Minibinder design against a Vibrio AlpA family protein

The target is an AlpA family phage regulatory protein from Vibrio, or possibly one domain of it. Its binding site is made mostly of loops and short strands, with hydrophobic side chains set among charged ones.

Target sequence: MTDKNSKNTSLKHLPRTNPLLIRRKEIIELFGRSGSFVDSFIKKQEDFPKQVSYGCYSRKEVEEWLKNKGFL

Starting design, a helical minibinder of 94 residues: SSEEEELKEELLEMRDEIVDEMLEDHREVLEEYGVDPKDPELREIFYERYRRAVFYIFENVPKGVEKKKEELRKANKKLEEMIEEYAREKAEQQ

Co-folded model of the target and the binder:
Amino acid sequence: MTDKNSKNTSLKHLPRTNPLLIRRKEIIELFGRSGSFVDSFIKKQEDFPKQVSYGCYSRKEVEEWLKNKGFL
Amino acid sequence: SSEEEELKEELLEMRDEIVDEMLEDHREVLEEYGVDPKDPELREIFYERYRRAVFYIFENVPKGVEKKKEELRKANKKLEEMIEEYAREKAEQQ
């Protein structure tokens, strides 16, 4: 009998190959400076993508924004 | 759509990290009321509230990734408001 609720710990360690979200911490790493600097910078950018959840953004939108502004 | 299902799954996978960060960012208000943002009881409450909000939105909000994102932002703000409310209510028990 197959239990659909059973946990498979090996799947917990698989990285996502095409994540839809990017965390604020990852965005900070892209800029390479302090989190407070990056938070202040993003806050001043009226066209920066809106959060999808707390500290999370659409990866596609952030990458498009970075390209449009010349950071990528 | 598969994008909506993938978004839901990713949000649920990130639950603990998202909630932990949210609680840490509210450390000052929590500590004003004597609550540790790392308190296991507090964490479990907000892990479950976050999970319920995600399921509710993906079960009830009409088809469309953008509409679900809007509701997620509203739920996010509500969860932050509930952190201060929880801290105040806990302090009143003392």

The binder's first helix runs past target Arg16, Leu20, Leu21, Arg23 and Tyr54, while its third meets target Lys50 through Tyr54 and Glu61. All structures and binding effects here come from computation rather than measurement. Each round makes replacements in the binder and is compared with the parent sequence, the best design up to that point.

Round 1 makes M14Y, E17R and R73K. In the parent sequence, Met14 rests against target Leu21, Arg23 and Cys56, Glu17 forms a salt bridge with target Arg23, and Arg73 lies along target Lys50 and Gln51, hydrogen bonding to the latter's backbone. The variant ranks far lower. Tyr14 loses Cys56, Lys73 makes no steady contact, and Arg17 sits beside Arg23, probably turning an attraction into a repulsion.

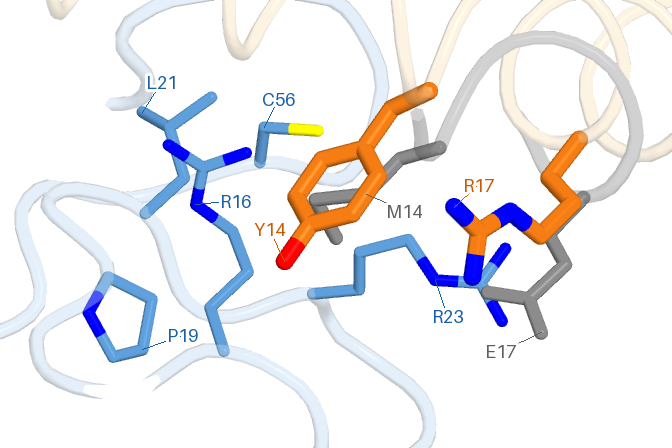
M14Y and E17R near target Leu21, Arg23 and Cys56, with old side chains in gray, new ones in orange and target residues in blue. Each close-up shows one of several predicted models, with close polar atoms joined by dashes; the description keeps to bonds found in a majority of the models.

Round 2 tries E10W, Y50L and N76T. Glu10 contacts target Arg16, Pro19, Leu20 and Leu21, pairing with the arginine and hydrogen bonding to the backbone of both leucines. Binder Tyr50, in the second helix, grazes target Ser53, and Asn76 rests on that serine. This design ranks lower. Leu50 stays marginal and Thr76 gains a hydrogen bond to Ser53, but Trp10 touches only target Asn18 and Pro19. An indole cannot accept hydrogen bonds as a carboxylate does, which may explain the drop.

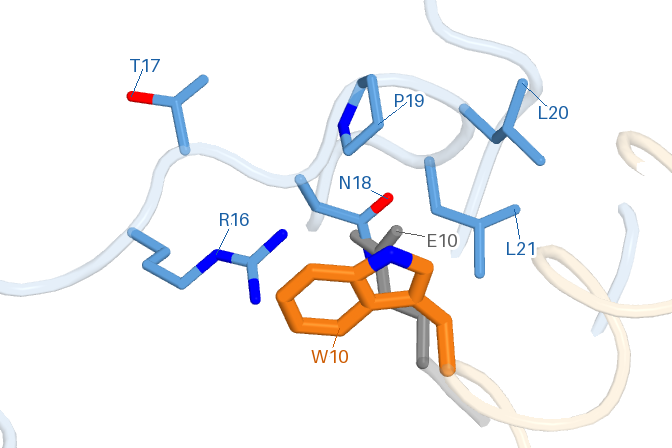
E10W beside target Arg16 through Leu21.

Round 3 combines E10D, E13K and L72K. Glu10 holds the target's Leu20 and Leu21 backbone, Glu13 pairs with target Arg16, and Leu72 covers target Val52. The result ranks far lower, and the binder cannot be placed reliably. Aspartate may be too short to reach the backbone, while the lysines would bring positive charge to an arginine and a hydrophobic patch.

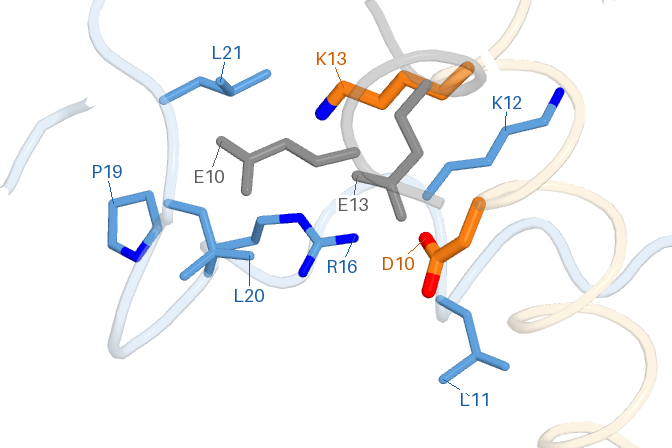
E10D and E13K near target Arg16, Leu20 and Leu21, with the variant overlaid on the parent's pose.

In round 4 the replacements are E10Y, D25Y and K69P. Besides the backbone bonds of Glu10, these affect Asp25, which pairs with target Arg24 and hydrogen bonds to target Tyr54, and Lys69, which touches target Val52 and pairs with target Glu61. The variant ranks far lower, with an uncertain binding position. Several charged partners go at once, and proline probably disturbs the third helix.

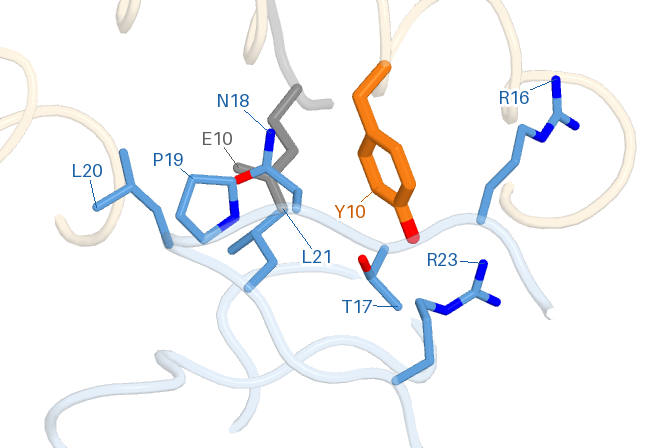
E10Y with target Arg16 through Leu21 and Arg23.

Round 5 brings E3P, E10I and N76D. Glu3 skims target Leu20, Glu10 binds the backbone there, and Asn76 lies against target Ser53. Together they rank lower. Pro3 remains peripheral, and Asp76 adds a hydrogen bond to the backbone of target Tyr54. Ile10 touches target Asn18, Leu20 and Leu21 without polar bonds, suggesting that hydrophobic contact alone is a poor substitute for the glutamate.

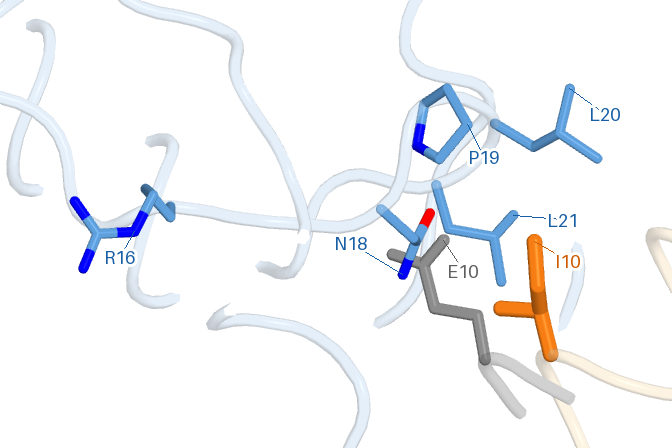
E10I among target Arg16, Asn18, Pro19, Leu20 and Leu21.

Round 6 tests L7A, I18M and D25T. Leu7 meets target Leu21, Ile18 sits against target Tyr54 and Cys56, and Asp25 engages target Arg24 and Tyr54. This combination ranks far lower and yields no dependable model of the complex. Shrinking Leu7 and swapping a branched isoleucine for flexible methionine may loosen both hydrophobic contacts.

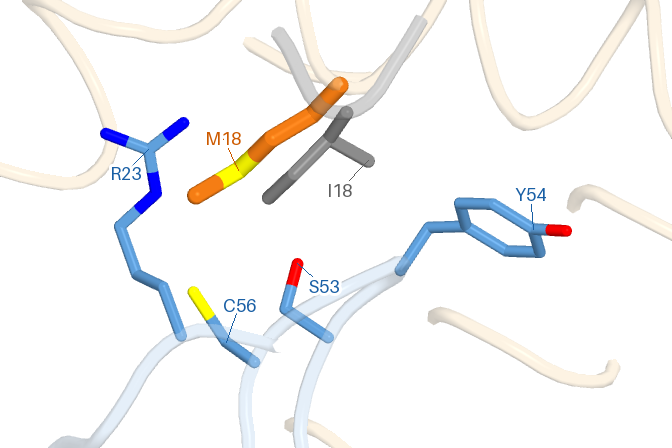
I18M near target Arg23, Ser53, Tyr54 and Cys56.

Round 7 introduces I18V, K69F and R73Y. Ile18 touches target Tyr54 and Cys56, Lys69 reaches target Val52 and Glu61, and Arg73 bonds to the backbone of target Gln51. Their replacement ranks far lower, leaving the binder's placement unresolved. Valine may underfill its space, and aromatic rings cannot supply the positive charge that presumably suits the area around Glu61.

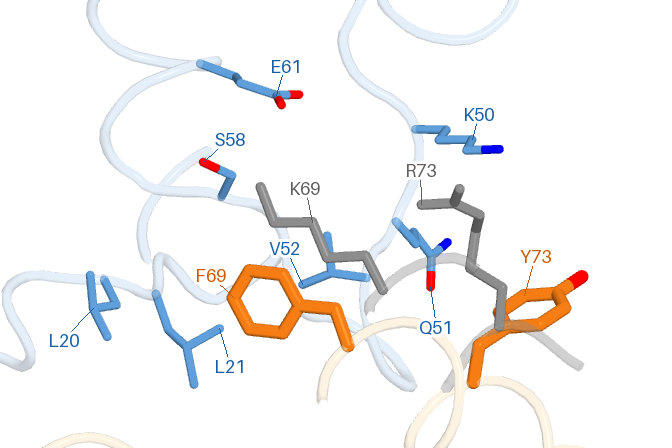
K69F and R73Y facing target Lys50, Gln51, Val52, Ser58 and Glu61.

Round 8 makes E10M, E21Y and R73H. Glu10 and Arg73 both hydrogen bond to target backbone, while binder Glu21 pairs with target Arg23 and Arg24 and leans on target Tyr54. The design ranks far lower, and its docking is unreliable. Methionine has the reach of glutamate but lacks its carboxylate, and the other replacements also remove charge, so the cost may be shared.

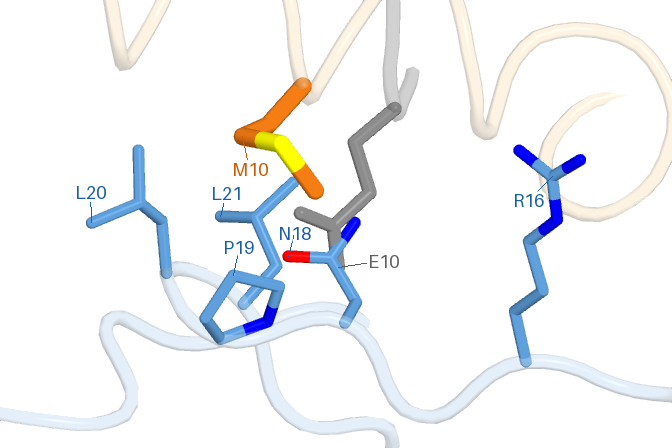
E10M alongside target Arg16 and Asn18 through Leu21.

Round 9 tries E9K, E13K and K69H. Glu9 lies at the edge of target Arg16, Glu13 forms a salt bridge with it, and Lys69 pairs with target Glu61. This set ranks far lower, with no trustworthy arrangement of the chains. Lysines near Arg16 would be expected to repel it, and histidine is a shorter, mostly neutral partner for Glu61.

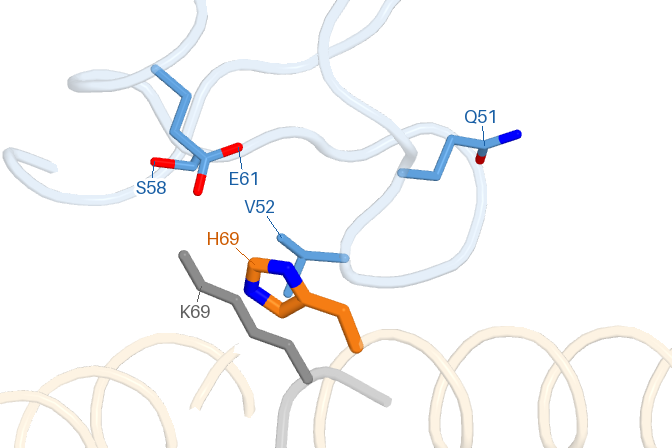
K69H near target Gln51, Val52, Ser58 and Glu61.

Round 10 combines D25G, E32K and V35L. Asp25 engages target Arg24 and Tyr54, whereas Glu32, in the first helix, and Val35, in a loop, have no steady target contact. The variant ranks higher and becomes the parent sequence. Gly25 only brushes Tyr54, and Lys32 and Leu35 stay off the interface. Elsewhere, Ile18 gains target Ser53, Lys69 trades target Val52 and Glu61 for a hydrogen bond to target Ser58, and Arg73 loses its bond to target Gln51. The binder may have settled differently, but the contacts do not explain the gain or single out a replacement.

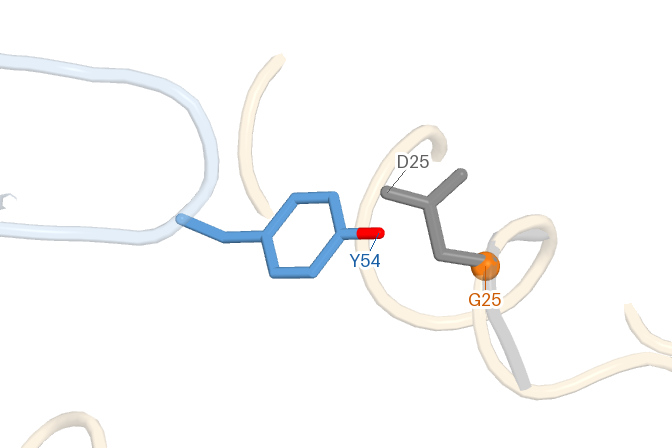
D25G beside target Tyr54, with the old binder overlaid on the new pose.

Round 11 brings E6Q, M14N and E80Q. Glu6 lightly touches target Arg16 and Leu20, Met14 rests on target Leu21 and Arg23, and Glu80 hydrogen bonds to target Gln51 and contacts target Tyr54. This design ranks higher, so all three replacements pass into the parent sequence. Gln6 hydrogen bonds to the backbone of target Asn18 and lies against Leu20, Asn14 just reaches Arg23, and Gln80 keeps only Tyr54. Lys69 regains its salt bridge with target Glu61. An amide can donate a hydrogen bond where a carboxylate cannot, making Gln6 a plausible contributor, though it is not tested alone.

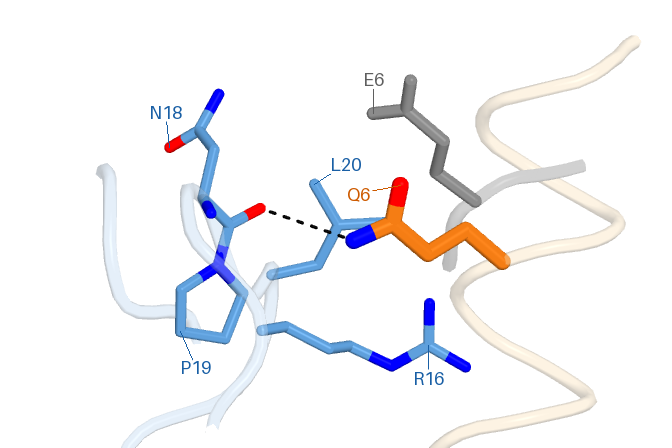
E6Q with target Arg16, Asn18, Pro19 and Leu20.

Round 12 tests E10V, M22Q and E66N. Glu10 still binds the backbone of target Leu20 and Leu21, Met22 lies on target Tyr54, and Glu66 sits near the like charge of target Glu61. The outcome ranks far lower. Gln22 keeps Tyr54 and Asn66 removes the charge conflict, but Val10 merely touches target Asn18 and Leu21. Gln6 also loses its hold, and Glu9 its salt bridge with target Arg16, so Glu10 probably helps seat this whole stretch of helix.

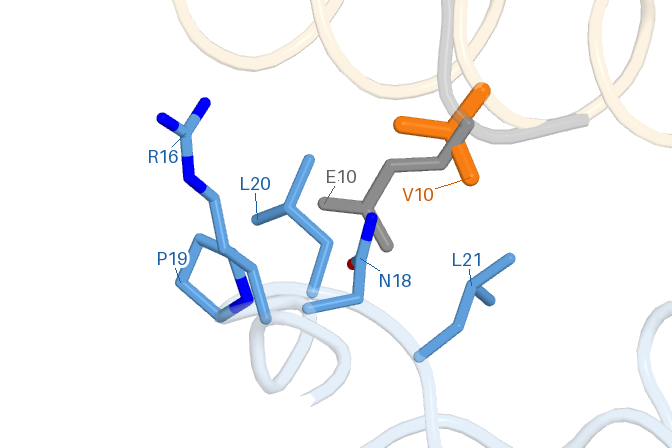
E10V near target Arg16 and Asn18 through Leu21.

In round 13 the replacements are Q6E, K69F and E70R. Gln6 bonds to the backbone of target Asn18, Lys69 engages target Ser58 and Glu61, and Glu70 has no steady partner. They rank far lower. Glu6 hardly reaches Asn18, Phe69 rests against target Val52 and Ser58, and Arg70 stays unengaged. The lost polar bonds at positions 6 and 69 are the likely cause.

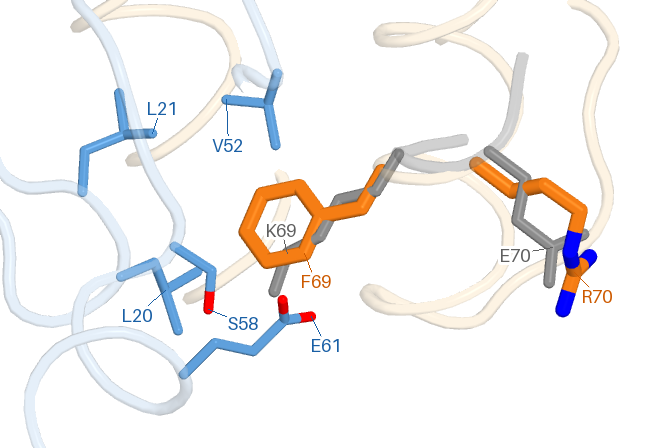
K69F and E70R with target Val52, Ser58 and Glu61.

Round 14 makes L12Y, Y50F and K69R. Leu12 has no steady target contact, binder Tyr50 grazes target Ser53, and Lys69 bonds to target Ser58 and Glu61. The variant ranks far lower and cannot be positioned with confidence. Arginine keeps the charge, so its larger head may fit poorly, or the other replacements may disturb the binder's fold. The contacts leave this open.

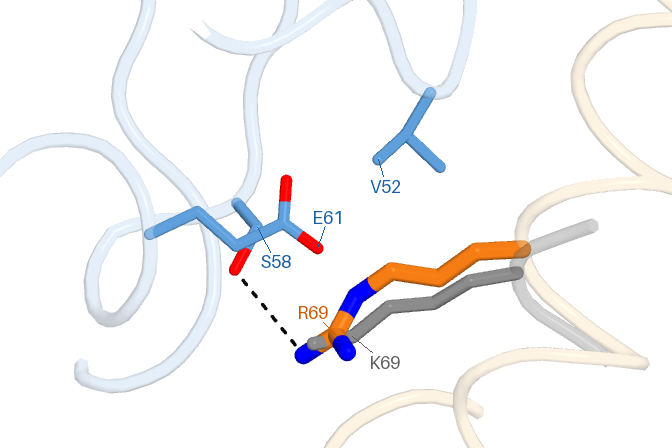
K69R facing target Val52, Ser58 and Glu61.

Round 15 tries L11W, I18Y and R73H. Binder Leu11 meets target Leu21, and Ile18 fits against target Ser53, Tyr54 and Cys56. Arg73 now bonds to the backbone of target Lys50, touches target Val52 and pairs with target Glu61. This design ranks far lower, with its binding mode in doubt. The large rings may crowd the first helix's contacts, while histidine lacks arginine's reach.

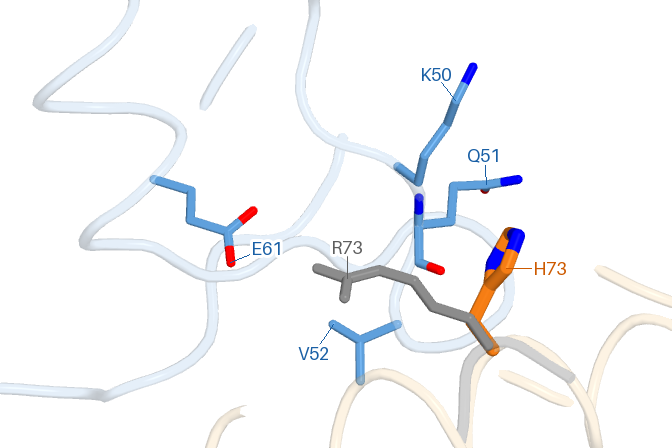
R73H near target Lys50, Gln51, Val52 and Glu61, with the variant overlaid on the parent's pose.

Round 16 introduces E13W, N14Q and L72V. Glu13 pairs with target Arg16, Asn14 skims target Arg23, and Leu72 covers target Val52. The combination ranks lower. Trp13 contacts target His13 instead, Gln14 rests on Arg23, and Val72 keeps Val52. Glu10 also loses Arg16, and Lys69 its salt bridge with target Glu61. The lost charge pairs probably outweigh the added contact.

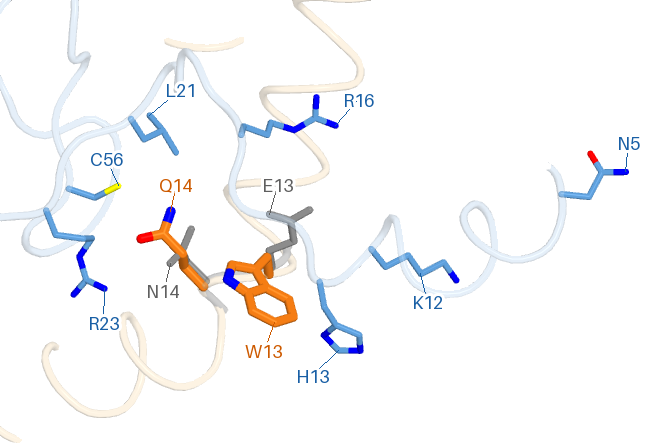
N14Q and E13W near target His13, Arg16, Leu21 and Arg23.

Round 17 combines L11I, E17D and R73T. Binder Leu11 touches target Leu21, Glu17 pairs with target Arg23, and Arg73 spans target Lys50, Val52 and Glu61. The result ranks far lower. Ile11 retains Leu21, but Asp17 scarcely reaches Arg23. Thr73 bonds to the backbone of target Gln51 and Val52, yet neither it nor Lys69 pairs with Glu61. The shorter side chains seem unable to sustain the salt bridges.

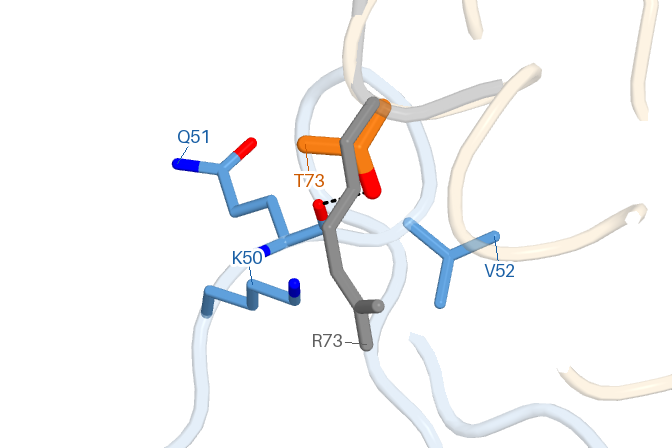
R73T beside target Lys50, Gln51 and Val52, with the old binder overlaid on the new pose.

The best design is the one from round 11, carrying E6Q, M14N, D25G, E32K, V35L and E80Q. It ranks far higher than the starting design, and its interface is predicted with confidence.

Final sequence: SSEEEQLKEELLENRDEIVDEMLEGHREVLEKYGLDPKDPELREIFYERYRRAVFYIFENVPKGVEKKKEELRKANKKLQEMIEEYAREKAEQQ

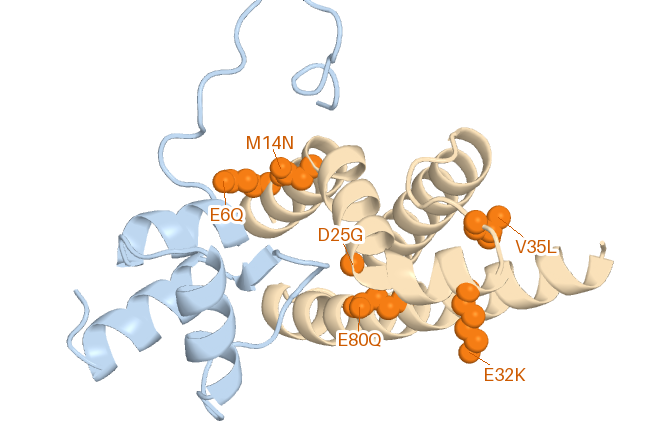
The final complex, with the target in pale blue, the binder in pale orange and side chains that differ from the start as orange spheres.

Since replacements always come in groups, each preference is an inference. On the first helix, the predictions favor Glu10 against the backbone of target Leu20 and Leu21, where every shorter, aliphatic or aromatic substitute appears in a design that ranks lower. They favor a hydrogen bond donor, Gln6, by target Asn18, and glutamates at 9, 13, 17 and 21 facing target Arg16 and Arg23. Medium-sized hydrophobic side chains suit the rest, with Leu7 and Leu11 on target Leu21, and Ile18 and Met22 on target Tyr54. The starting contacts at binder positions 14 and 25 appear dispensable.

On the third helix, the predictions favor Lys69 and Arg73, long and positive, reaching target Ser58, Glu61 and the Lys50 backbone. Leu72 covers target Val52, and the amides Asn76 and Gln80 lie along target Ser53 and Tyr54. The changes to avoid are positive charges opposite the target's arginines, shortening of the charged side chains that reach across the interface, and aromatic rings in place of these polar anchors or closely fitted aliphatic residues.